# Reading a nanobody interface, one replacement at a time

The target is the UPF0122 protein JM47_00055 from Ureaplasma diversum, possibly one domain of it.

Target sequence: MQTLDNLLYWIELFDSYFNLLTKRQVEYFRLHFFDDLSFTEIAEHLNVSKAAAFDGVEKVKKLLLKYEAALNLTIKRMKREQLYLTIEDQELVAKLKELD

Starting nanobody, numbered sequentially along the chain: QVQLQESGGGLVQAGGSLRLSCTTSGLTSVFLTMSWFRQAPGEEREFVGAISTSDGSTDYADSVKGRFTISRDNAKNTFYLQMNSLKTEDTAVYYCAAAPIFPSRSAEEYAYWGQGTQVTVSS

Predicted complex (target, then binder):
Amino acid sequence: MQTLDNLLYWIELFDSYFNLLTKRQVEYFRLHFFDDLSFTEIAEHLNVSKAAAFDGVEKVKKLLLKYEAALNLTIKRMKREQLYLTIEDQELVAKLKELD
Amino acid sequence: QVQLQESGGGLVQAGGSLRLSCTTSGLTSVFLTMSWFRQAPGEEREFVGAISTSDGSTDYADSVKGRFTISRDNAKNTFYLQMNSLKTEDTAVYYCAAAPIFPSRSAEEYAYWGQGTQVTVSS
């Protein structure tokens, strides 16, 4: 359960910053976090060593945290969603979300 | 911007006590975890303990269990590390970290960090 909830946070980080990742880095992320592949399975899929698969996923995680520490896009989006829940005017909320 | 600031560090005799504070500001309502880590010179950051902001549950590293207590003051966005029965091996820079995730002992799960406060325990 804890692992699933933390998985969702990694996905939120990815949603904020995937455009800053290389094609290969996006592949590592998707295979590990969306497809739930082991590092052995990732290594087989990408024809790399198990160590390279581990390092590839770890590098992506570090980049996502680095970008978030600097830019705060993910936590800001989370806060906006909390605020939207308090707004009665749903037409206003829809307009605000278009800016997101 | 998310800001975390530690305070309360200093010099203390072995067997003594010290209370560290971590004050959080900016967008902190989404945090699910506040954690303390420490780092001695030449070593990697070591997990000390964590508290869940949702239910107040805590987790502690074996090396500090029974001696250190994490608590919170939700009204002031402040988390505390009460350190009792201090030993010279507790000497380190202490960092608070936060995340909108459930507690983790891995420093690599945290994006938001304070600057650190030095704790020195003399014999």
């Amino acid at each position: 359960m804890q692992t699933l909830d933390n998985l969702l946070y990694w996905i939120e980080l990815f949603d904020s910053y995937f455009n800053l990742l290389t094609k290969r880095q996006v592949e590592y992320f998707r295979l590990h976090f969306f497809d739930d592949l082991s590092f052995t399975e990732i290594a087989e899929h990408l024809n790399v060593s198990k160590a390279a698969a581990f390092d590839g996923v770890e590098k992506v995680k570090k980049l996502l945290l680095k970008y978030e520490a600097a830019l705060n896009l993910t936590i800001k989006r989370m806060k906006r969603e909390q605020l939207y829940l308090t707004i009665e005017d749903q037409e206003l909320v829809a307009k605000l979300k278009e800016l997101d | 911007q998310v800001q975390l600031q530690e305070s309360g560090g200093g010099l203390v005799q072995a067997g003594g006590s010290l209370r560290l504070s971590c004050t959080t500001s900016g967008l902190t309502s989404v945090f699910l975890t506040m954690s303390w880590f420490r780092q001695a010179p030449g070593e990697e950051r070591e997990f000390v303990g964590a508290i869940s902001t949702s239910d107040g549950s805590t987790d502690y590293a074996d090396s500090v269990k029974g001696r250190f207590t994490i608590s919170r003051d939700n009204a002031k966005n402040t988390f505390y590390l009460q350190m009792n029965s201090l030993k010279t091996e507790d000497t380190a820079v202490y960092y608070c970290a936060a995340a909108p995730i459930f507690p983790s002992r891995s420093a690599e799960e945290y994006a938001y960090w304070g600057q650190g406060t030095q704790v020195t325990v003399s014999s």

The structures and binding outcomes here are all computed estimates, not measurements, and only experiments could confirm them.

## F102I + E109F

Problem: Both replacements fall in the binder's CDR3 loop. F102 packs against the target's Q2 and D5, and its backbone hydrogen-bonds to N6. E109 only grazes the target's N6, Y9 and W10. How does F102I + E109F alter the way the binder is predicted to recognise the target?

Solution: Predicted recognition worsens, so the starting design remains the current lead. The model cannot place this variant reliably, which leaves no new contacts to read. One possible cost is that phenylalanine at 109 has neither the charge nor the hydrogen-bonding groups of glutamate. The two changes came together, so neither can be blamed alone.

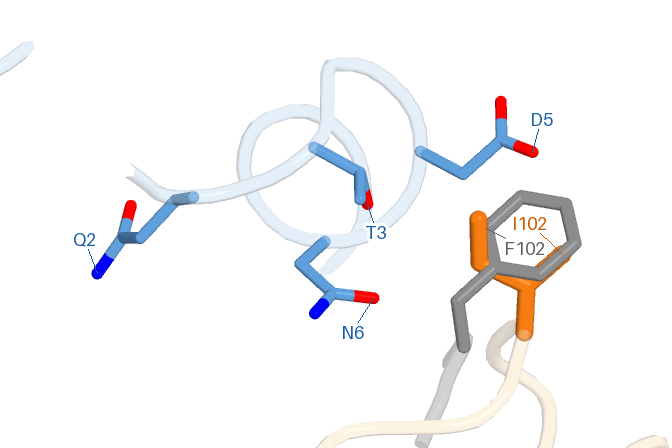
Close-up of F102I, with the old side chain gray, the new one orange and the target's Q2, T3, D5 and N6 blue. The close-ups each come from a single predicted structure, whose polar contacts are dashed; the text follows the consensus of the predictions, so the two can differ.

## F31K + Y110F

Problem: F31, in CDR1, packs against the target's I75. Y110, in CDR3, makes only slight contact with the target's L65. What is the predicted binding outcome of F31K + Y110F?

Solution: A predicted reduction; the current lead stays as it was. The new side chains have no dependable modelled position. A likely factor is that K31 sets a charged group where a greasy one had faced isoleucine, though Y110F may contribute too.

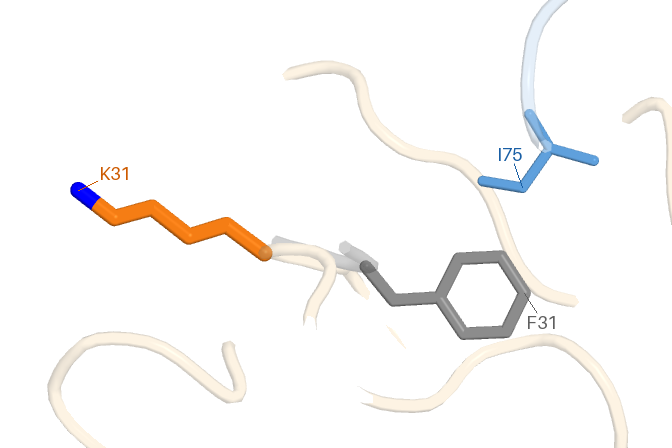
Close-up of F31K beside the target's I75.

## L27E + F102Y + E108D

Problem: L27, in CDR1, packs against the target's I75, K76 and K79. F102 touches Q2 and D5 and has its backbone hydrogen bond to N6. E108, in CDR3, lightly touches the target's W10 and L65. Is L27E + F102Y + E108D likely to make the binder stickier toward the target?

Solution: Yes, it is predicted to be stickier, and all three replacements carry forward into the current lead. E27 still packs against I75, K76 and K79, while Y102 keeps only D5. D108 sits near the target's E58, which has the same charge, and the binder's V2 now also packs on N72. A negative side chain beside two lysines is a plausible source of the gain, but the trial does not separate the three changes.

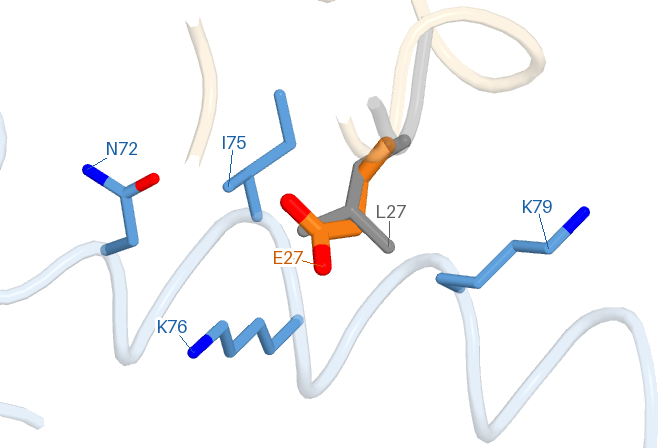
Close-up of L27E with the target's N72, I75, K76 and K79.

## I101Q + Y102T

Problem: In the current lead, I101 of CDR3 packs against the target's N6 and Y9, and its neighbour Y102 packs against D5. How does I101Q + Y102T alter predicted recognition of the target?

Solution: Predicted recognition worsens greatly, and the current lead is kept. The variant's pose is too uncertain to show what replaces the lost contacts. Polar glutamine is probably a poorer partner than isoleucine for the ring of Y9, but T102 changes at the same time.

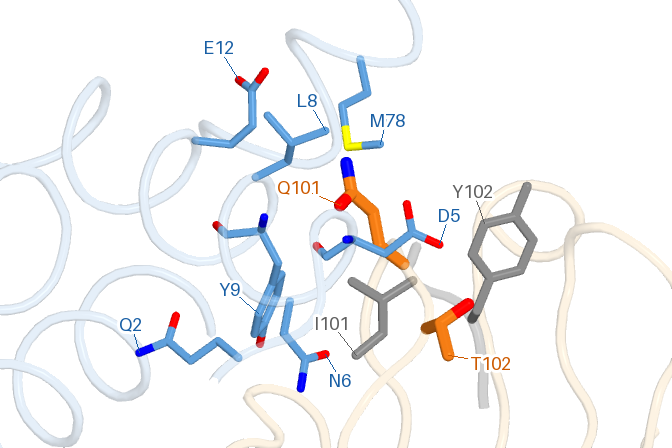
Close-up of I101Q + Y102T around the target's Q2, D5, N6, L8, Y9, E12 and M78.

## I101L + Y102S

Problem: The same two CDR3 positions change again, this time with a greasy residue kept at 101. I101 starts from its packing on the target's N6 and Y9, Y102 from its packing on D5. What is the predicted binding outcome of I101L + Y102S?

Solution: A large predicted reduction, so the current lead does not change. L101 still packs on N6 and Y9, and the backbone of S102 hydrogen-bonds to N6. Elsewhere, V2 loses its packing on N72, and V30 loses K79 and Q82. Those distant losses may matter, but the contacts at 101 and 102 do not themselves explain so large a drop.

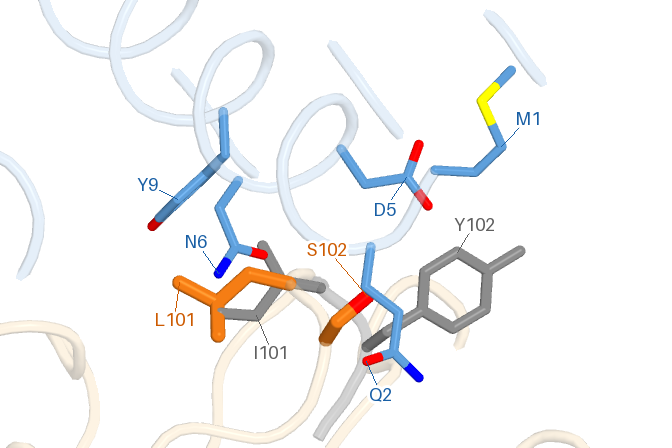
Close-up of I101L + Y102S with the target's M1, Q2, D5, N6 and Y9.

## F31Y + I101G + E109D

Problem: F31 in CDR1 packs on the target's I75, and I101 in CDR3 packs on N6 and Y9. E109, also in CDR3, now hydrogen-bonds to the target's W10. Is F31Y + I101G + E109D likely to make the binder stickier toward the target?

Solution: No, it is predicted to be far less sticky, and the current lead stands. No trustworthy contacts emerge for the new residues. Glycine has no side chain with which to cover N6 and Y9, which may be part of the cost; the other two replacements remain possible contributors.

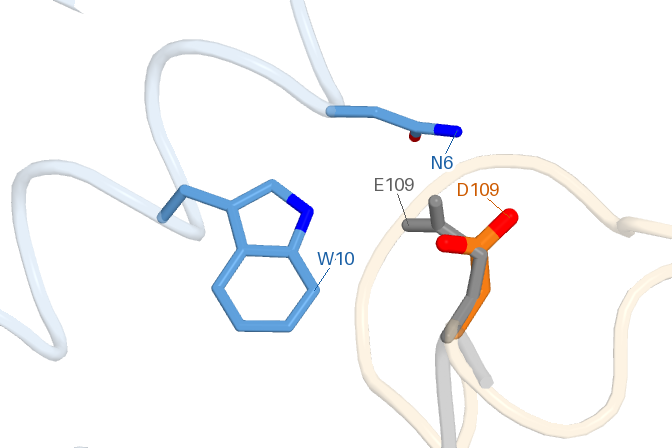
Close-up of E109D, laid onto the earlier design's pose, with the target's N6 and W10.

## V30D + E109L

Problem: V30 in CDR1 packs against the target's I75, M78, K79 and Q82. E109 in CDR3 hydrogen-bonds to W10. How does V30D + E109L alter predicted recognition of the target?

Solution: Predicted recognition worsens, and the current lead is retained. D30 finds no steady partner, while L109 packs on N6 and W10. F31 picks up M78, K79 and Q82, but S29 loses its hydrogen bonds to K79 and Q82, and E27 lets go of K79. A charged aspartate is probably ill suited to the greasy surface of I75 and M78, although E109L also gives up a hydrogen bond.

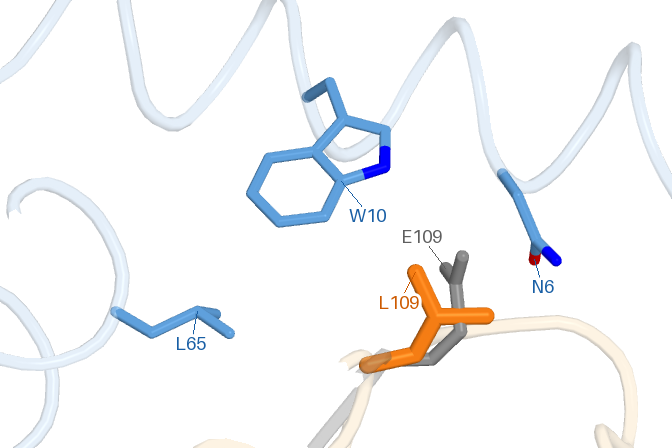
Close-up of E109L with the target's N6, W10 and L65.

## Y102K + E109Q

Problem: Y102 packs on the target's D5, and E109 hydrogen-bonds to W10. One replacement adds a positive charge and the other removes a negative one, both in CDR3. What is the predicted binding outcome of Y102K + E109Q?

Solution: A predicted reduction, leaving the current lead in place. K102 packs on D5 and forms a salt bridge with it, and Q109 keeps the hydrogen bond to W10. The local contacts therefore look sound and do not account for the result. Losing the charge of E109 is one possible cost, but this pair cannot isolate it.

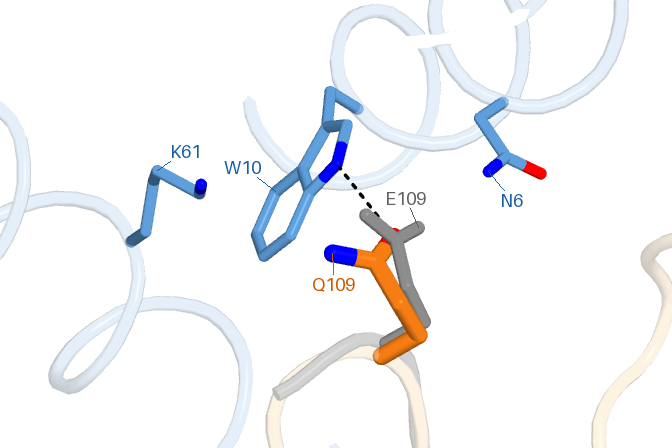
Close-up of E109Q with the target's N6, W10 and K61.

## S29Y + V30P

Problem: S29 and V30 are neighbours in CDR1. S29 hydrogen-bonds to the target's K79 and Q82; V30 packs on I75, M78, K79 and Q82. Is S29Y + V30P likely to make the binder stickier toward the target?

Solution: No, its stickiness is predicted to be about the same, and the current lead is not replaced. Y29 packs on I75, and P30 keeps all four of V30's contacts. T28 gains a backbone hydrogen bond to K79, and Y112 gains a hydrogen bond to Y9. Against that, Q1 loses N72, V2 loses I75 and E27 loses K76. Gains and losses may roughly cancel.

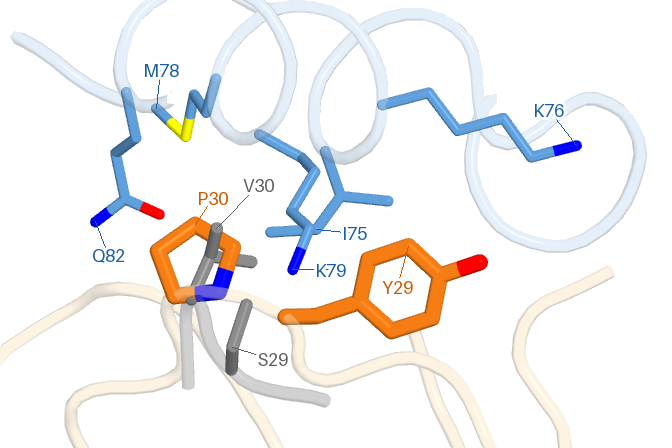
Close-up of S29Y + V30P with the target's I75, K76, M78, K79 and Q82.

## Y102W + Y112P

Problem: Y102 packs on the target's D5. Y112, at the far end of CDR3, hydrogen-bonds to E68 and packs on both E68 and I75. How does Y102W + Y112P alter predicted recognition of the target?

Solution: Predicted recognition worsens greatly, and the current lead holds. The modelled pose is not dependable enough to list contacts. Proline lacks both the ring and the hydroxyl of tyrosine, so losing Y112's contacts is a reasonable suspect, with Y102W not ruled out.

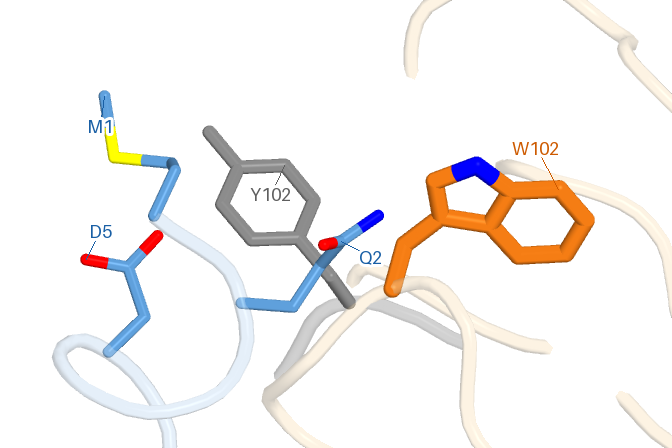
Close-up of Y102W, laid onto the earlier design's pose, with the target's M1, Q2 and D5.

## E27D + Y102S + D108V

Problem: E27 in CDR1 packs on the target's I75, K76 and K79. In CDR3, Y102 packs on D5, and D108 lies near the like-charged E58. What is the predicted binding outcome of E27D + Y102S + D108V?

Solution: A large predicted reduction; the current lead is untouched. The model gives no firm placement for the three new side chains. Aspartate keeps the negative charge of glutamate but is shorter, so it may meet the lysines less well. The trial cannot say which replacement does the damage.

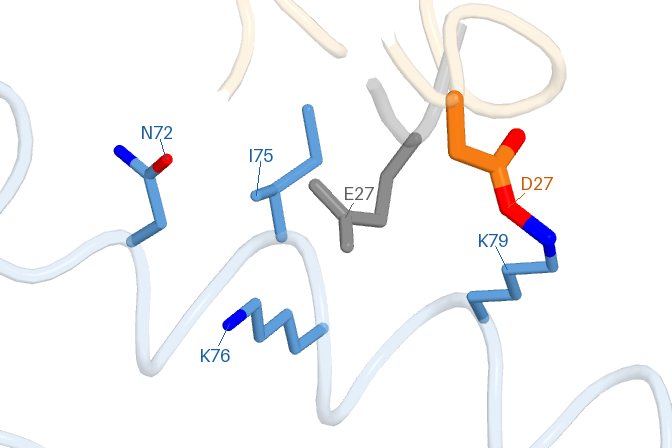
Close-up of E27D with the target's N72, I75, K76 and K79.

## I101G + Y102F

Problem: I101 packs on the target's N6 and Y9, and Y102 packs on D5. One replacement strips away a side chain; the other removes only a hydroxyl. Is I101G + Y102F likely to make the binder stickier toward the target?

Solution: No, it is predicted to be far less sticky, and the current lead remains. Its new contacts cannot be read with confidence. Losing the greasy bulk at 101 is the likelier culprit, since Y102F is a small change, but that is an inference rather than an isolated effect.

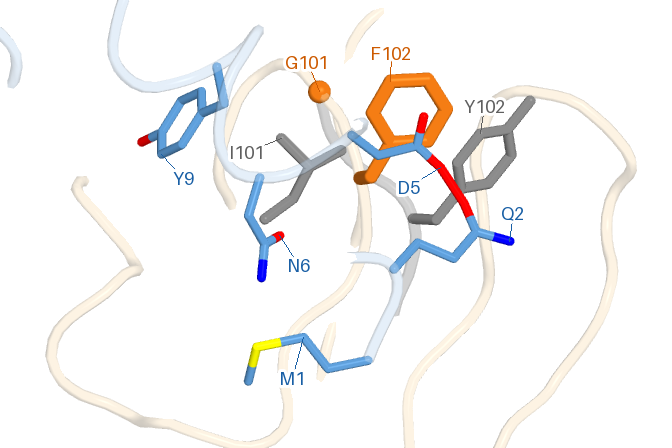
Close-up of I101G + Y102F with the target's M1, Q2, D5, N6 and Y9.

## L32K + D108L

Problem: L32 in CDR1 has no steady contact with the target. D108 in CDR3 sits close to E58, negative beside negative. How does L32K + D108L alter predicted recognition of the target?

Solution: Predicted recognition improves, and both replacements join the current lead. K32 comes just within touch of D5, and L108 packs on K62. Y102 now packs on Q2 and A111 on L65, while V2 loses N72. Removing a like charge near E58 and placing a positive one near D5 both make electrostatic sense, though their shares are unknown.

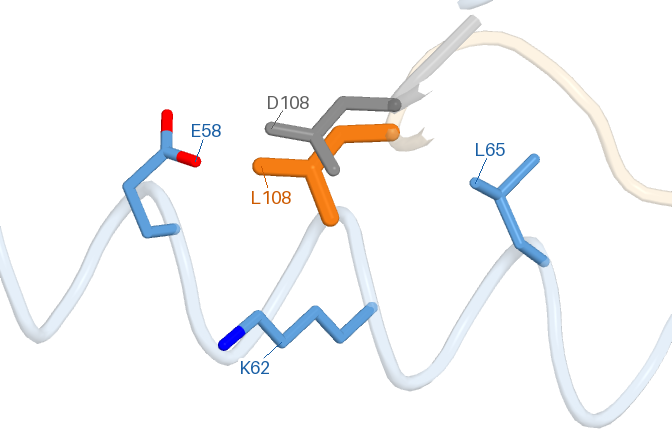
Close-up of D108L with the target's E58, K62 and L65.

## P100K + Y102Q + Y112H

Problem: Three CDR3 residues change. P100 packs on the target's Y9 and M78, Y102 now packs on Q2, and Y112 hydrogen-bonds to E68 while packing on E68 and I75. What is the predicted binding outcome of P100K + Y102Q + Y112H?

Solution: A large predicted reduction, so the current lead persists. No reliable pose shows where the new side chains settle. K100 would bring a charge to the greasy neighbourhood of Y9 and M78, a likely penalty, but three simultaneous changes hide the individual effects.

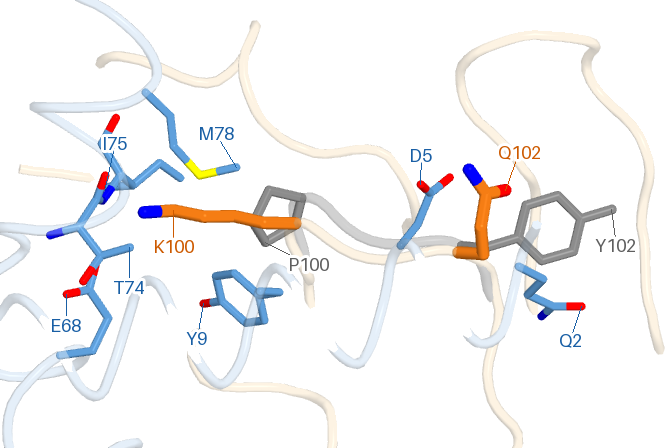
Close-up of P100K + Y102Q, laid onto the earlier design's pose, with the target's Q2, D5, Y9, E68, T74, I75 and M78.

## S29T + F31P + Y112G

Problem: In CDR1, S29 hydrogen-bonds to the target's K79 and Q82, and F31 packs on I75. In CDR3, Y112 hydrogen-bonds to E68 and packs on E68 and I75. Is S29T + F31P + Y112G likely to make the binder stickier toward the target?

Solution: No, it is predicted to be far less sticky, and the current lead stays. The variant's contacts are left unresolved. Y112G removes an entire side chain that had touched two target residues, a plausible major loss. S29T is chemically mild, but it is not tested alone.

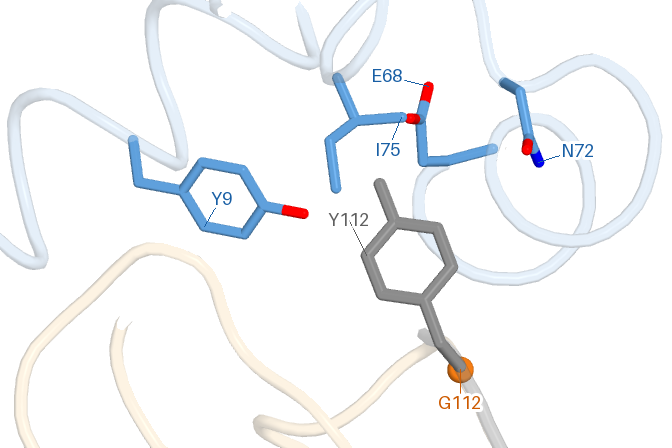
Close-up of Y112G, laid onto the earlier design's pose, with the target's Y9, E68, N72 and I75.

## V30Y + F31M + I101Q

Problem: V30 packs on the target's I75, M78, K79 and Q82, and its CDR1 neighbour F31 packs on I75. I101 in CDR3 packs on N6 and Y9. How does V30Y + F31M + I101Q alter predicted recognition of the target?

Solution: Predicted recognition worsens greatly, and the current lead carries on. The model settles on no clear arrangement. Tyrosine is much bulkier than valine and may not fit the space V30 fills, while Q101 again puts a polar group beside Y9. Either could contribute.

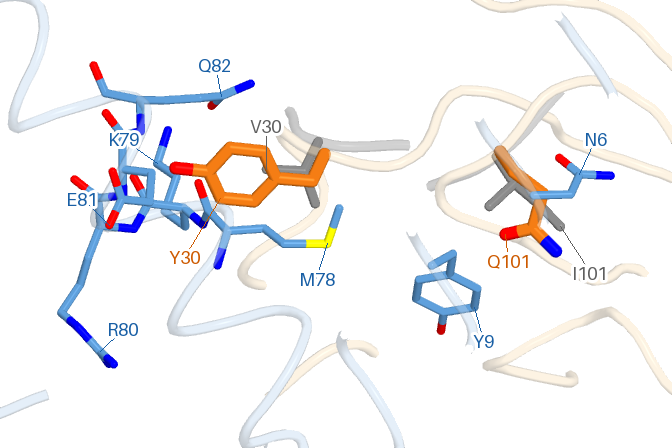
Close-up of V30Y + I101Q, laid onto the earlier design's pose, with the target's N6, Y9, M78, K79, R80, E81 and Q82.

## S29Y + E109W + Y112S

Problem: S29 hydrogen-bonds to the target's K79 and Q82. E109 both hydrogen-bonds to and packs on W10. Y112 hydrogen-bonds to E68 and packs on E68 and I75. What is the predicted binding outcome of S29Y + E109W + Y112S?

Solution: A large predicted reduction, with no change to the current lead. The new contacts stay undefined. S112 keeps a hydroxyl but loses tyrosine's aromatic ring, and W109 loses glutamate's charge; both are credible costs that this trial cannot separate.

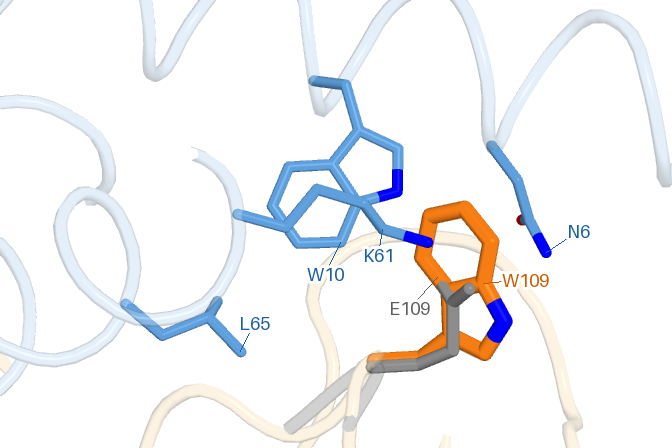
Close-up of E109W, laid onto the earlier design's pose, with the target's N6, W10, K61 and L65.

## F31L + Y102S

Problem: F31 in CDR1 packs on the target's I75, and Y102 in CDR3 packs on Q2. Both replacements swap an aromatic residue for a smaller one. Is F31L + Y102S likely to make the binder stickier toward the target?

Solution: Yes, it is predicted to be stickier, and both replacements enter the current lead. L31 only brushes I75, but the backbone of S102 hydrogen-bonds to D5, and E109 gains a salt bridge with K61. That pairing of opposite charges may help explain the gain, although neither replacement can be credited alone.

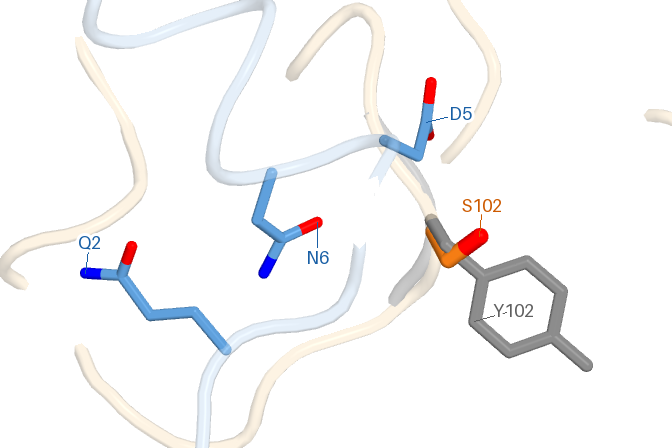
Close-up of Y102S with the target's Q2, D5 and N6.

## The best design

The last variant is the best overall, predicted to be far better than the start. It carries L27E, F31L, L32K, F102S and E108L.

Best sequence: QVQLQESGGGLVQAGGSLRLSCTTSGETSVLKTMSWFRQAPGEEREFVGAISTSDGSTDYADSVKGRFTISRDNAKNTFYLQMNSLKTEDTAVYYCAAAPISPSRSALEYAYWGQGTQVTVSS

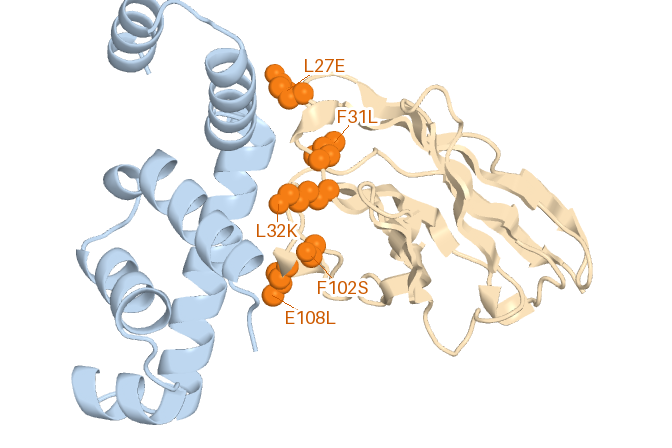
The whole complex, target pale blue and binder pale orange, with the side chains that differ from the start shown as orange spheres.

## What this target wants from a binder

The predictions favor a binder that covers greasy patches on the target's helices and matches the charges around them. In CDR3, P100 and I101 sit against Y9, with M78 beside P100 and N6 beside I101. Isoleucine looks hard to replace at 101: leucine, glycine and glutamine all came with large predicted losses, always alongside other changes. Y112 is similar. It reaches E68 and I75, and proline, histidine, glycine and serine all accompanied large losses, which favors keeping both the ring and the hydroxyl.

At 109, the predictions favor glutamate, which meets W10 and, in the best design, K61. Phenylalanine, aspartate, leucine, glutamine and tryptophan all appeared in weaker predicted variants, so neither charge alone nor a kept hydrogen bond seems to be enough.

In CDR1, a compact, uncharged residue suits position 30, against I75 and M78: valine serves well, and proline was tolerated alongside S29Y. Aspartate and tyrosine there came with losses. Glutamate at 27 suits the lysines K76 and K79, while lysine at 32 pairs with D5 in the best design. S29 supplies hydrogen bonds to K79 and Q82, though its own importance is not isolated.

Position 108 lies near E58 and K62, and leucine there accompanied a predicted gain. Valine did not, but it came with two other changes, so the lesson is tentative. Positions 31 and 102 depend on context. Leucine at 31 worked only as tested with S102, and serine at 102 failed in two earlier combinations before succeeding in the last.

What to avoid, then, is a charge against the greasy surface of Y9, I75 and M78, the loss of side-chain bulk at 101 or 112, and a negative residue crowding E58. Above all, judge a replacement in the company it keeps: a good-looking local contact, such as K102 with D5, did not guarantee a better prediction.